User: The target is a DUF3168 domain-containing protein.

Target sequence: MNLEQMLETGLKIPGIKSFFPIIPPCFTWYLVSAGAGLLGNGEETELAEQYQVDIWCVIRDEAVRLTEQARKVIMSERFNMVPTISYGYDTNGKLWRGTIMFYHVKEDN

Starting nanobody: QVQLQESGGGLVQPGGSLRLSCAASGFTSNVAAMSWVRQAPGEGREWVSDIHYDDGDTFYADSVKGRFTIARDNVKNTLYLLMDSLKSDDTAVYYCARLVLIDWEERRFKRHWGQGTQVTVSS

Predicted starting complex, target first:
């Protein structure tokens, strides 16, 4: 899975890789954690990663729309699961933020 | 896997239809997805279809797209695979599987398998 490319293509907004500055509309993302590879005999445990994507917008309604669109793009991959969405406002940056957290679970072994 | 039991397999002619069922017993929280996977004699497992539990999104292998439909009955806690336009290539043992999030802090998932049901497509 190439998350950045999927989102740039699906949303038509840039992904931001640097910490300076955020120019909306854009998104940032990072790997929150990687799950365990094996549990017990190993054959029943799936390797999983958890990702966070933040959609940054000046306008609230646009943040909602782009975040829902991002959810659809992310979830179009069958290995992406268990999405959660939340919204916030960053008073320092004066930006609306839509946040998607999800797991990427590799099937088999 | 004591909680998953498939049924509905059998012998059918090419072009025919079958409905597979997978009864899930017990209550399990944090189910992420359920799946159908098949295995033909002498071959590896081939993924067939998924249904996600968050909003019911469905996915199909290209080999079955348009012919098979995955569905879930939340009341009966049963997963279905509706198979139409069956071909000899569909002959296999069909397994259901359930993917469960077992540890939120460590991000661990576990897949539980059923016993399988035989589908044979032959004239």
């Amino acid at each position: 899975m190439n998350l950045e490319q999927m989102l740039e293509t699906g949303l038509k907004i840039p992904g931001i890789k640097s910490f300076f500055p955020i120019i909306p509309p854009c998104f940032t993302w990072y790997l929150v954690s990687a799950g365990a590879g094996l549990l017990g005999n190993g054959e029943e445990t799936e390797l999983a990663e958890q990702y966070q994507v933040d959609i940054w917008c000046v306008i609230r309604d646009e943040a909602v729309r782009l975040t829902e669109q991002a959810r659809k793009v992310i979830m179009s991959e069958r290995f992406n699961m268990v999405p959660t969405i939340s919204y916030g406002y960053d008073t320092n940056g004066k930006l609306w933020r839509g946040t998607i957290m999800f797991y990427h679970v590799k099937e088999d072994n | 896997q004591v909680q998953l039991q498939e049924s509905g397999g059998g012998l059918v002619q090419p072009g025919g239809s079958l409905r597979l069922s997978c009864a899930a017993s017990g209550f399990t929280s944090n189910v992420a997805a359920m799946s159908w996977v098949r295995q033909a004699p002498g071959e590896g497992r081939e993924w067939v279809s998924d249904i996600h539990y968050d909003d019911g999104d469905t996915f199909y292998a290209d080999s079955v797209k348009g012919r098979f439909t995955i569905a879930r009955d939340n009341v009966k806690n049963t997963l279905y695979l509706l198979m139409d336009s069956l071909k000899s290539d569909d002959t296999a043992v069909y397994y259901c599987a359930r993917l469960v999030l077992i540890d939120w802090e460590e991000r661990r998932f576990k897949r539980h398998w059923g016993q399988g049901t035989q589908v044979t497509v032959s004239s």

Reply: All structures and binding outcomes here are computed predictions, and none is measured in an experiment.

User: What does E106H/R108T do to the nanobody?

Reply: The pair is predicted to be advantageous and is carried forward. In CDR3, E106 only grazes target G35 and A36, and H106 has no steady contact. Position 108 moves from target A36 to T45, while binder R107 loses its hydrogen bond to target S33. The short threonine may fit better here, but neither edit can be credited alone.

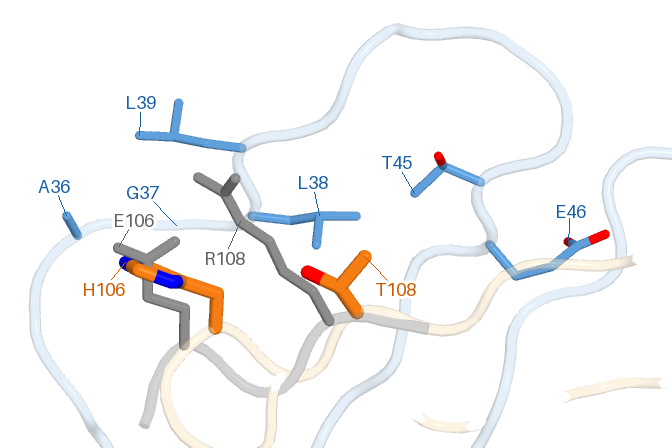
E106H/R108T near target A36, T45 and E46, with old side chains in gray, new ones in orange and target residues in blue. Each close-up shows one of several predicted models, with close polar atoms joined by dashes; the text goes by what most predictions agree on, which may be fewer bonds.

User: How about H52D?

Reply: It is predicted to be severely damaging. H52, in CDR2, lies against target R78 and hydrogen-bonds to its backbone. With aspartate, no reliable binding arrangement emerges. An acid might seem a natural partner for arginine, but it probably cannot replace the ring's fit and backbone bond.

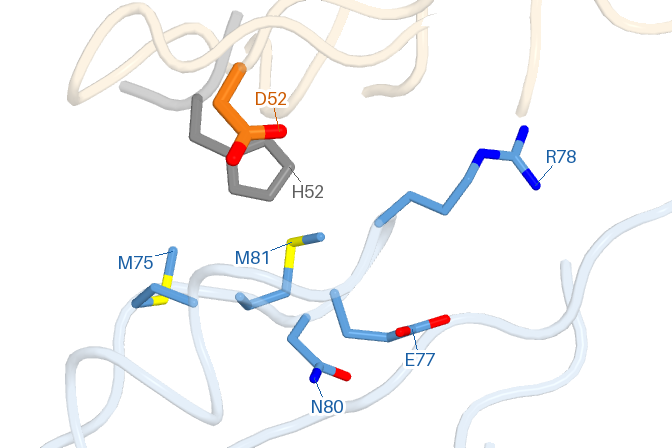
H52D beside target E77, R78 and M81.

User: And F59L?

Reply: This variant is far inferior by the score. The CDR2 residue F59 covers target S76, E77 and R78, and with leucine the binder cannot be placed with confidence. A flat ring likely covers that stretch better than a smaller, branched side chain.

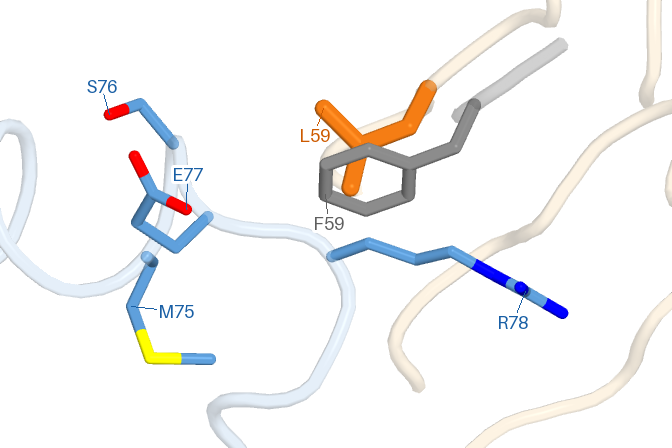
F59L with target S76, E77 and R78.

User: What happens with F109N?

Reply: The prediction is that it is highly damaging. In CDR3, F109 pairs its backbone with target E46 and nestles among target A48, V82, Y103 and V105. The variant has no dependable pose, plausibly because a small polar amide suits this largely hydrophobic patch poorly.

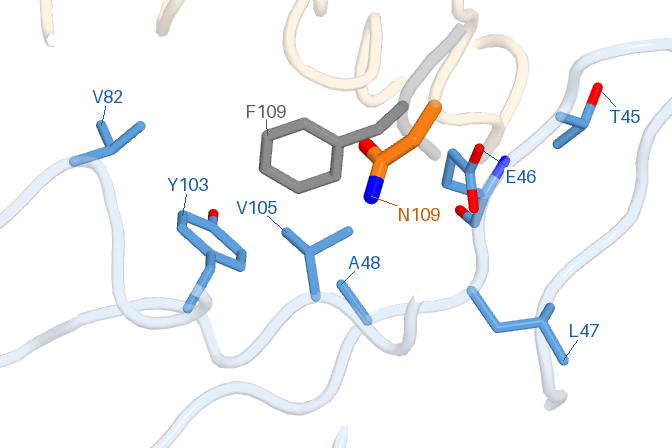
F109N laid onto the earlier design's pose, among target E46, A48, V82, Y103 and V105.

User: What does R107W do?

Reply: It is predicted to be tolerated, without gain, so arginine stays. Binder R107, in CDR3, hydrogen-bonds to target Q50 and leans on Y103. Tryptophan hydrogen-bonds to both and also touches target S33, which suggests the positive charge is dispensable.

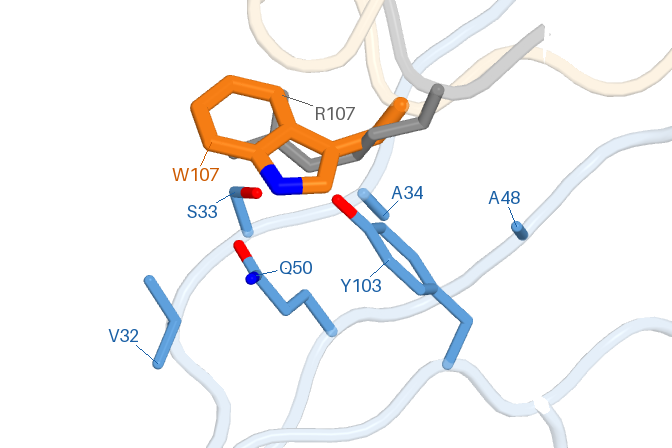
R107W near target S33, Q50 and Y103.

User: And R107M?

Reply: By the score it is level with the best design so far, and it is not kept. Methionine gives up the hydrogen bond to target Q50 but lies along target S33, A34, A48, E49, Q50 and Y103. The broader contact may simply offset the lost bond.

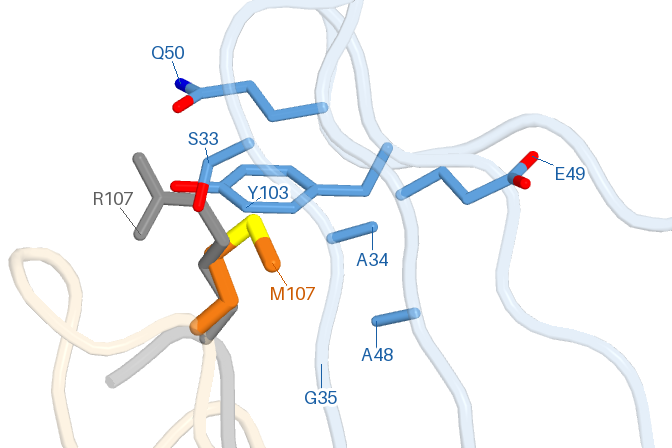
R107M alongside target S33, A34, A48, Q50 and Y103.

User: How does D50F/R107F fare?

Reply: It is far inferior by the score, and its placement is uncertain. The edits remove the salt bridge from CDR2's D50 to target R78 and the hydrogen bond from binder R107 to target Q50. Since position 107 accepts other bulky residues, D50F is the likelier cause, though it is not isolated here.

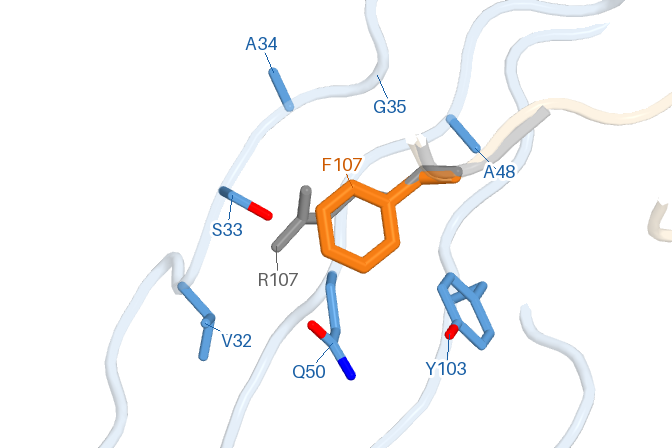
The R107F edit near target S33, Q50 and Y103.

User: What about F109L?

Reply: Leucine is predicted to be severely damaging. Where binder F109 sits against target A48, V82, Y103 and V105, the variant yields no trustworthy complex. With asparagine and leucine both failing, the patch seems to need the ring's size and shape as well as its hydrophobicity.

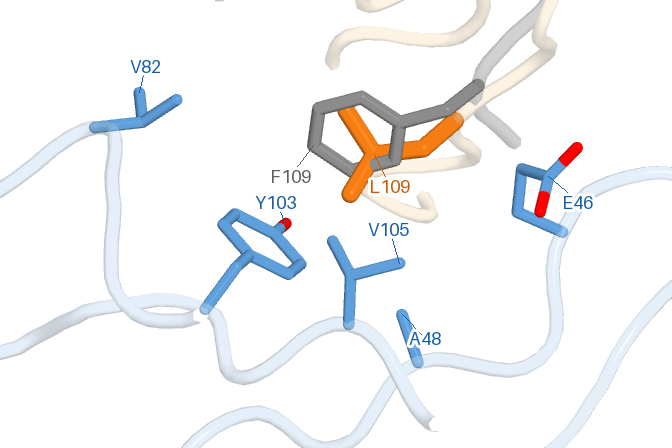
F109L among target A48, V82, Y103 and V105.

User: And H52L?

Reply: This one is much inferior by the score, with no settled pose. Leucine's side chain cannot make the hydrogen bond that binder H52 offers the backbone of target R78. Taken with aspartate, this suggests that neither polarity nor bulk alone replaces histidine.

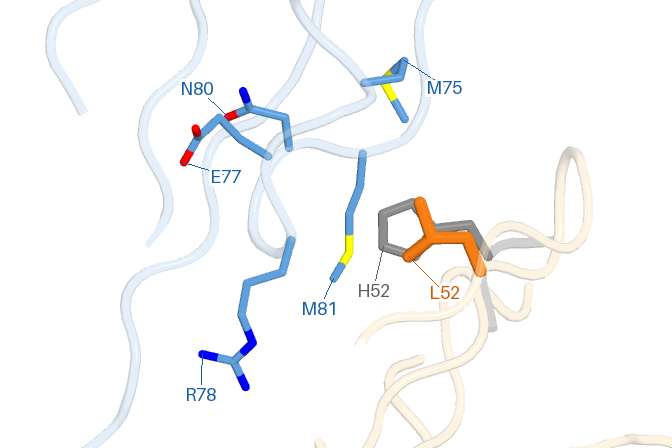
H52L beside target M75, R78 and M81.

User: What comes of W104P?

Reply: It is superior by the score and joins the best design so far. In CDR3, W104 only brushes target Y103, whereas the backbone of P104 hydrogen-bonds to it. Binder R107 also gains a backbone pairing with target A48, although binder F109 stops resting on target E46. Proline's rigidity may hold the loop in a shape that favors these backbone bonds.

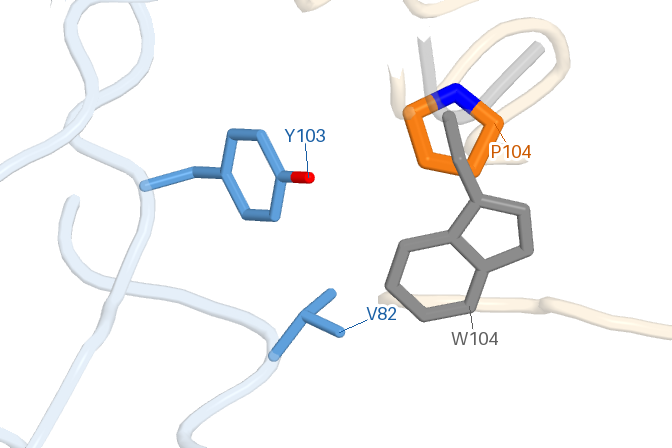
W104P next to target V82 and Y103.

User: How does A32F compare?

Reply: It is predicted to be damaging. A32, in CDR1, touches target M81. Phenylalanine reaches target F79 and V105 too, but the binder shifts. Its D50 and H52 pick up target F79, while H52 loses its bond to the target R78 backbone, binder D54 its salt bridge to target R71, and binder A33 its contact with M81. The added bulk seems to displace more useful interactions.

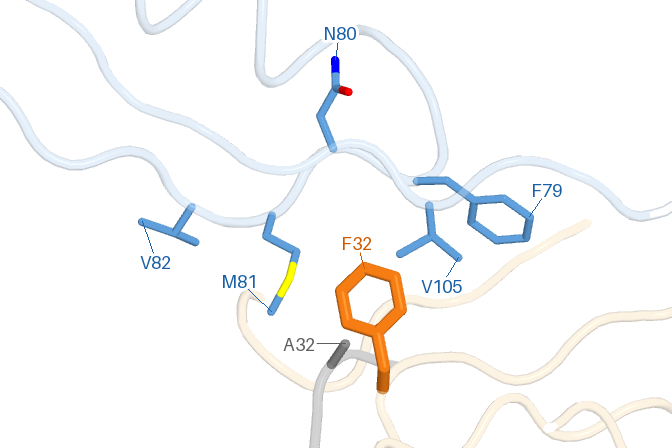
A32F against target F79, M81 and V105.

User: What about L101M?

Reply: The edit is predicted to be tolerated, and leucine is retained. Methionine keeps this CDR3 position's contact with target Y103 and adds V82. Meanwhile binder R107 trades its hold on target A48 for a hydrogen bond to Q50, and binder A32 leaves target M81. Either hydrophobic side chain appears to serve.

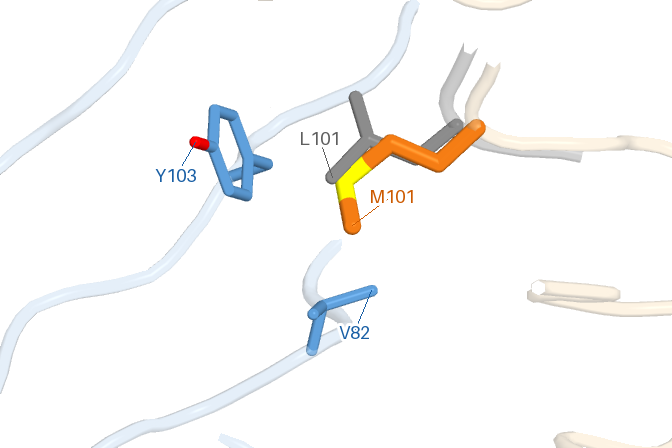
L101M with target V82 and Y103.

User: What does T108F/R111E do?

Reply: Together they are predicted to be highly damaging, and no convincing pose remains. Binder T108 lies against target T45 and L47, while R111, also in CDR3, pairs its backbone with target E44 and forms a salt bridge with E46. Glutamate would probably be repelled by those acids, but the bulky F108 may share the blame.

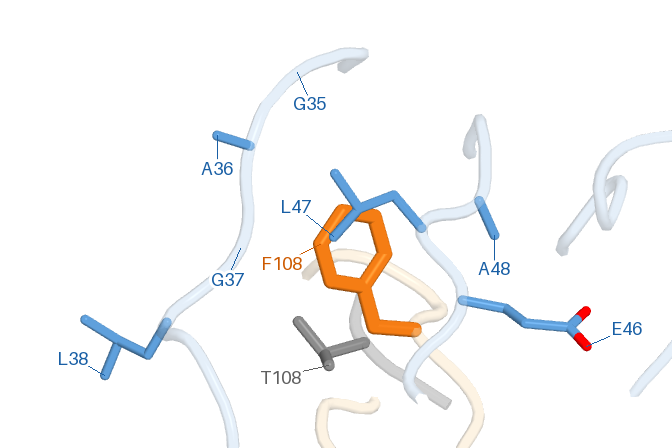
T108F laid onto the earlier design's pose, near target L38, E46 and L47.

User: And H52D on the present best design so far?

Reply: Again it is far inferior by the score. Histidine's contact and backbone bond with target R78 are removed, and the binder has no clear placement. P104 evidently does not compensate.

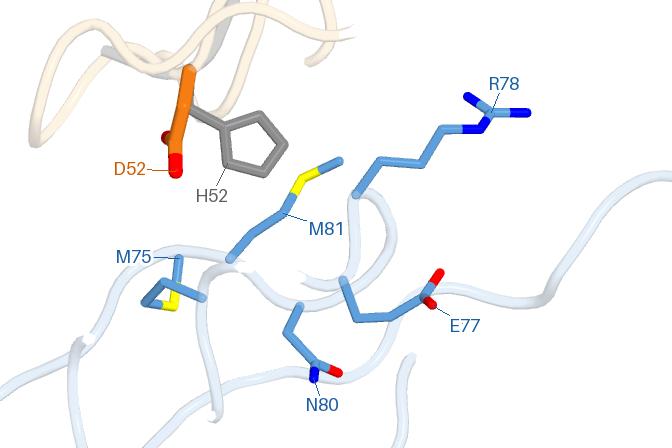
H52D laid onto the earlier design's pose, beside target E77, R78 and M81.

User: How does T108V do?

Reply: It is about equal by the score, so threonine stays. Binder T108 rests on target T45 and L47, while the similarly sized valine only skims target L38, T45 and E46. New contacts from binder R107 to target A48 and E49, and from binder K110 to target T45, may make up the difference.

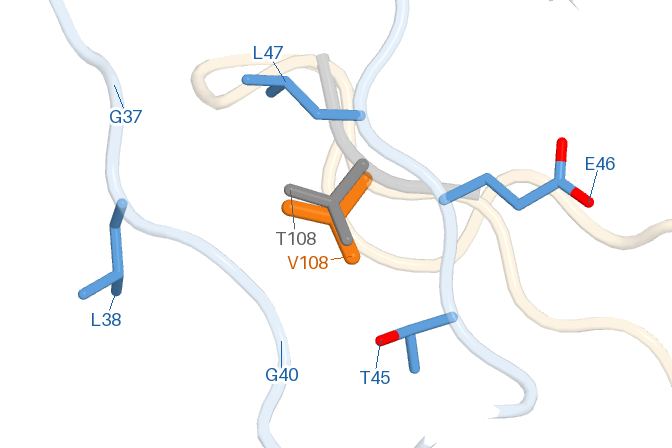
T108V near target L38, T45, E46 and L47.

User: What happens with R107A?

Reply: Alanine is predicted to be advantageous and is carried forward. It gives up arginine's hydrogen bonds to target S33 and A48, and tucks against target A34, A48, E49 and Y103. Elsewhere, binder I102 reaches target L39, H106 pairs its backbone with target G35, and F109 regains target E46 while leaving V82. Binder A33 loses target M81, and R111 its backbone bond to target E44. Since large side chains only match arginine at best, a small one may let CDR3 settle more favorably.

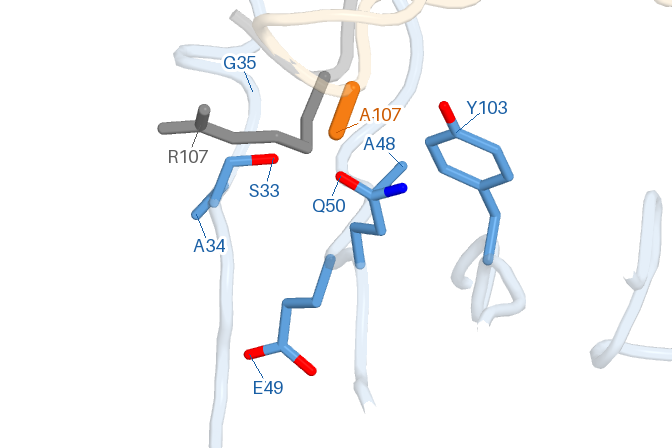
R107A among target A34, A48, E49 and Y103.

User: What about D55T/F59L?

Reply: The pair is inferior by the score. In CDR2, T55 loses aspartate's salt bridge to target R71, and L59 touches target S76 and R78 but no longer E77. Binder D50 and H52 both let go of target R78, with H52 now meeting target M75. A pose survives this time, and the earlier F59L result suggests that leucine contributes to the loss.

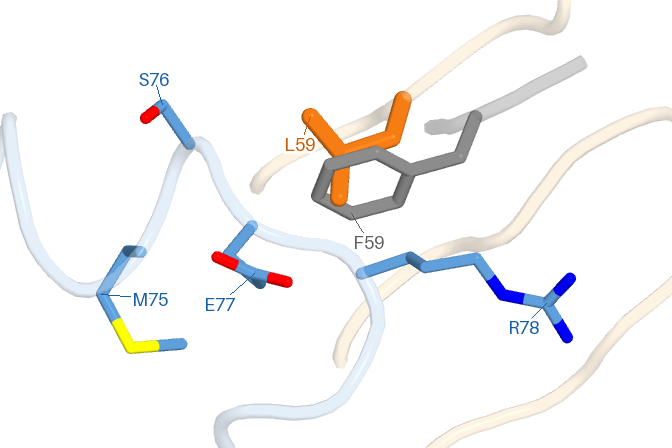
The F59L edit beside target M75, S76, E77 and R78.

User: And F59D?

Reply: It is predicted to be damaging. Aspartate hardly reaches target R78, whereas the ring spans target S76 through R78. Binder A33 regains target M81, but that is not enough. As with leucine, reduced coverage is the likely cost, even with a charge that complements arginine.

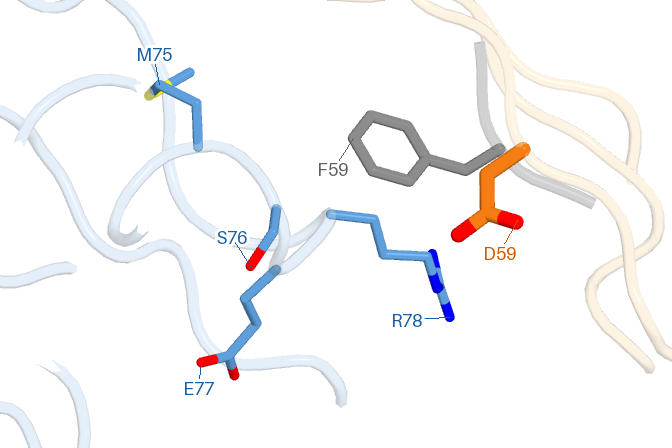
F59D facing target S76, E77 and R78.

User: How does H52D/D55G fare?

Reply: By the score it is inferior to the best design so far. D52 merely grazes target M75 in place of histidine's contacts with target R78 and M81, and G55 loses the salt bridge to target R71. Binder A33 and D50 gain contact with target M81 and R78, respectively. The two edits' effects cannot be separated, and the contacts do not explain why the loss is milder than with H52D alone on earlier designs.

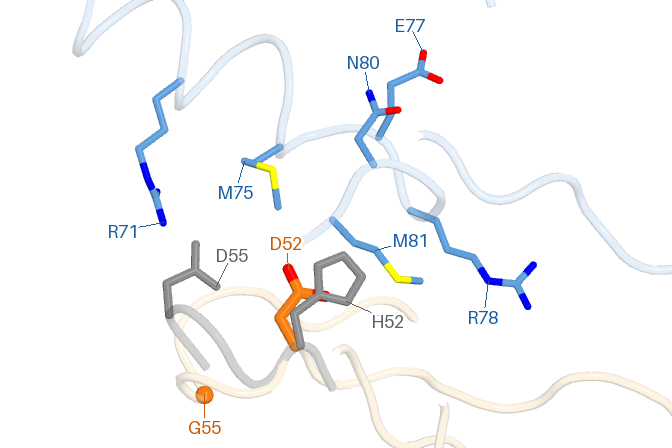
H52D/D55G near target R71, M75, R78 and M81.

User: Which design is best overall?

Reply: The one carrying W104P/E106H/R107A/R108T is far superior to the start by the score, and its interface is predicted with confidence.

Final sequence: QVQLQESGGGLVQPGGSLRLSCAASGFTSNVAAMSWVRQAPGEGREWVSDIHYDDGDTFYADSVKGRFTIARDNVKNTLYLLMDSLKSDDTAVYYCARLVLIDPEHATFKRHWGQGTQVTVSS

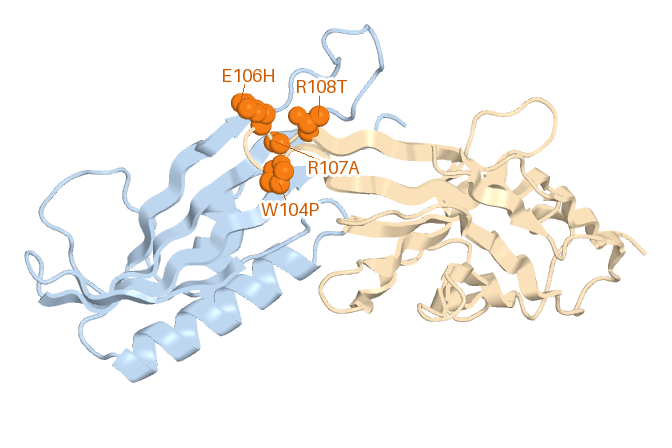
The whole final complex, with the target in pale blue, the binder in pale orange and the W104P/E106H/R107A/R108T side chains as orange spheres.

User: What does this target want from a binder?

Reply: The predictions favor two anchoring regions. One surrounds target R78 with binder framework W47, an acid at 50, histidine at 52 and phenylalanine at 59, while binder D54 and D55 pair with target R71. The other sets binder F109 against target A48, Y103 and V105, supported by hydrophobic residues at 99 and 101. Beside it, binder K110 and R111 complement target E43 and E46.

Within CDR3, the predictions prefer compact residues: proline at 104, alanine at 107 and, with less certainty, threonine or valine at 108 alongside H106. They argue against replacing the rings at binder positions 52, 59 and 109 with leucine or small polar residues, and against adding bulk at 32. Removing the charges at 50, 55 or 111 also looks risky, though that evidence comes only from paired edits.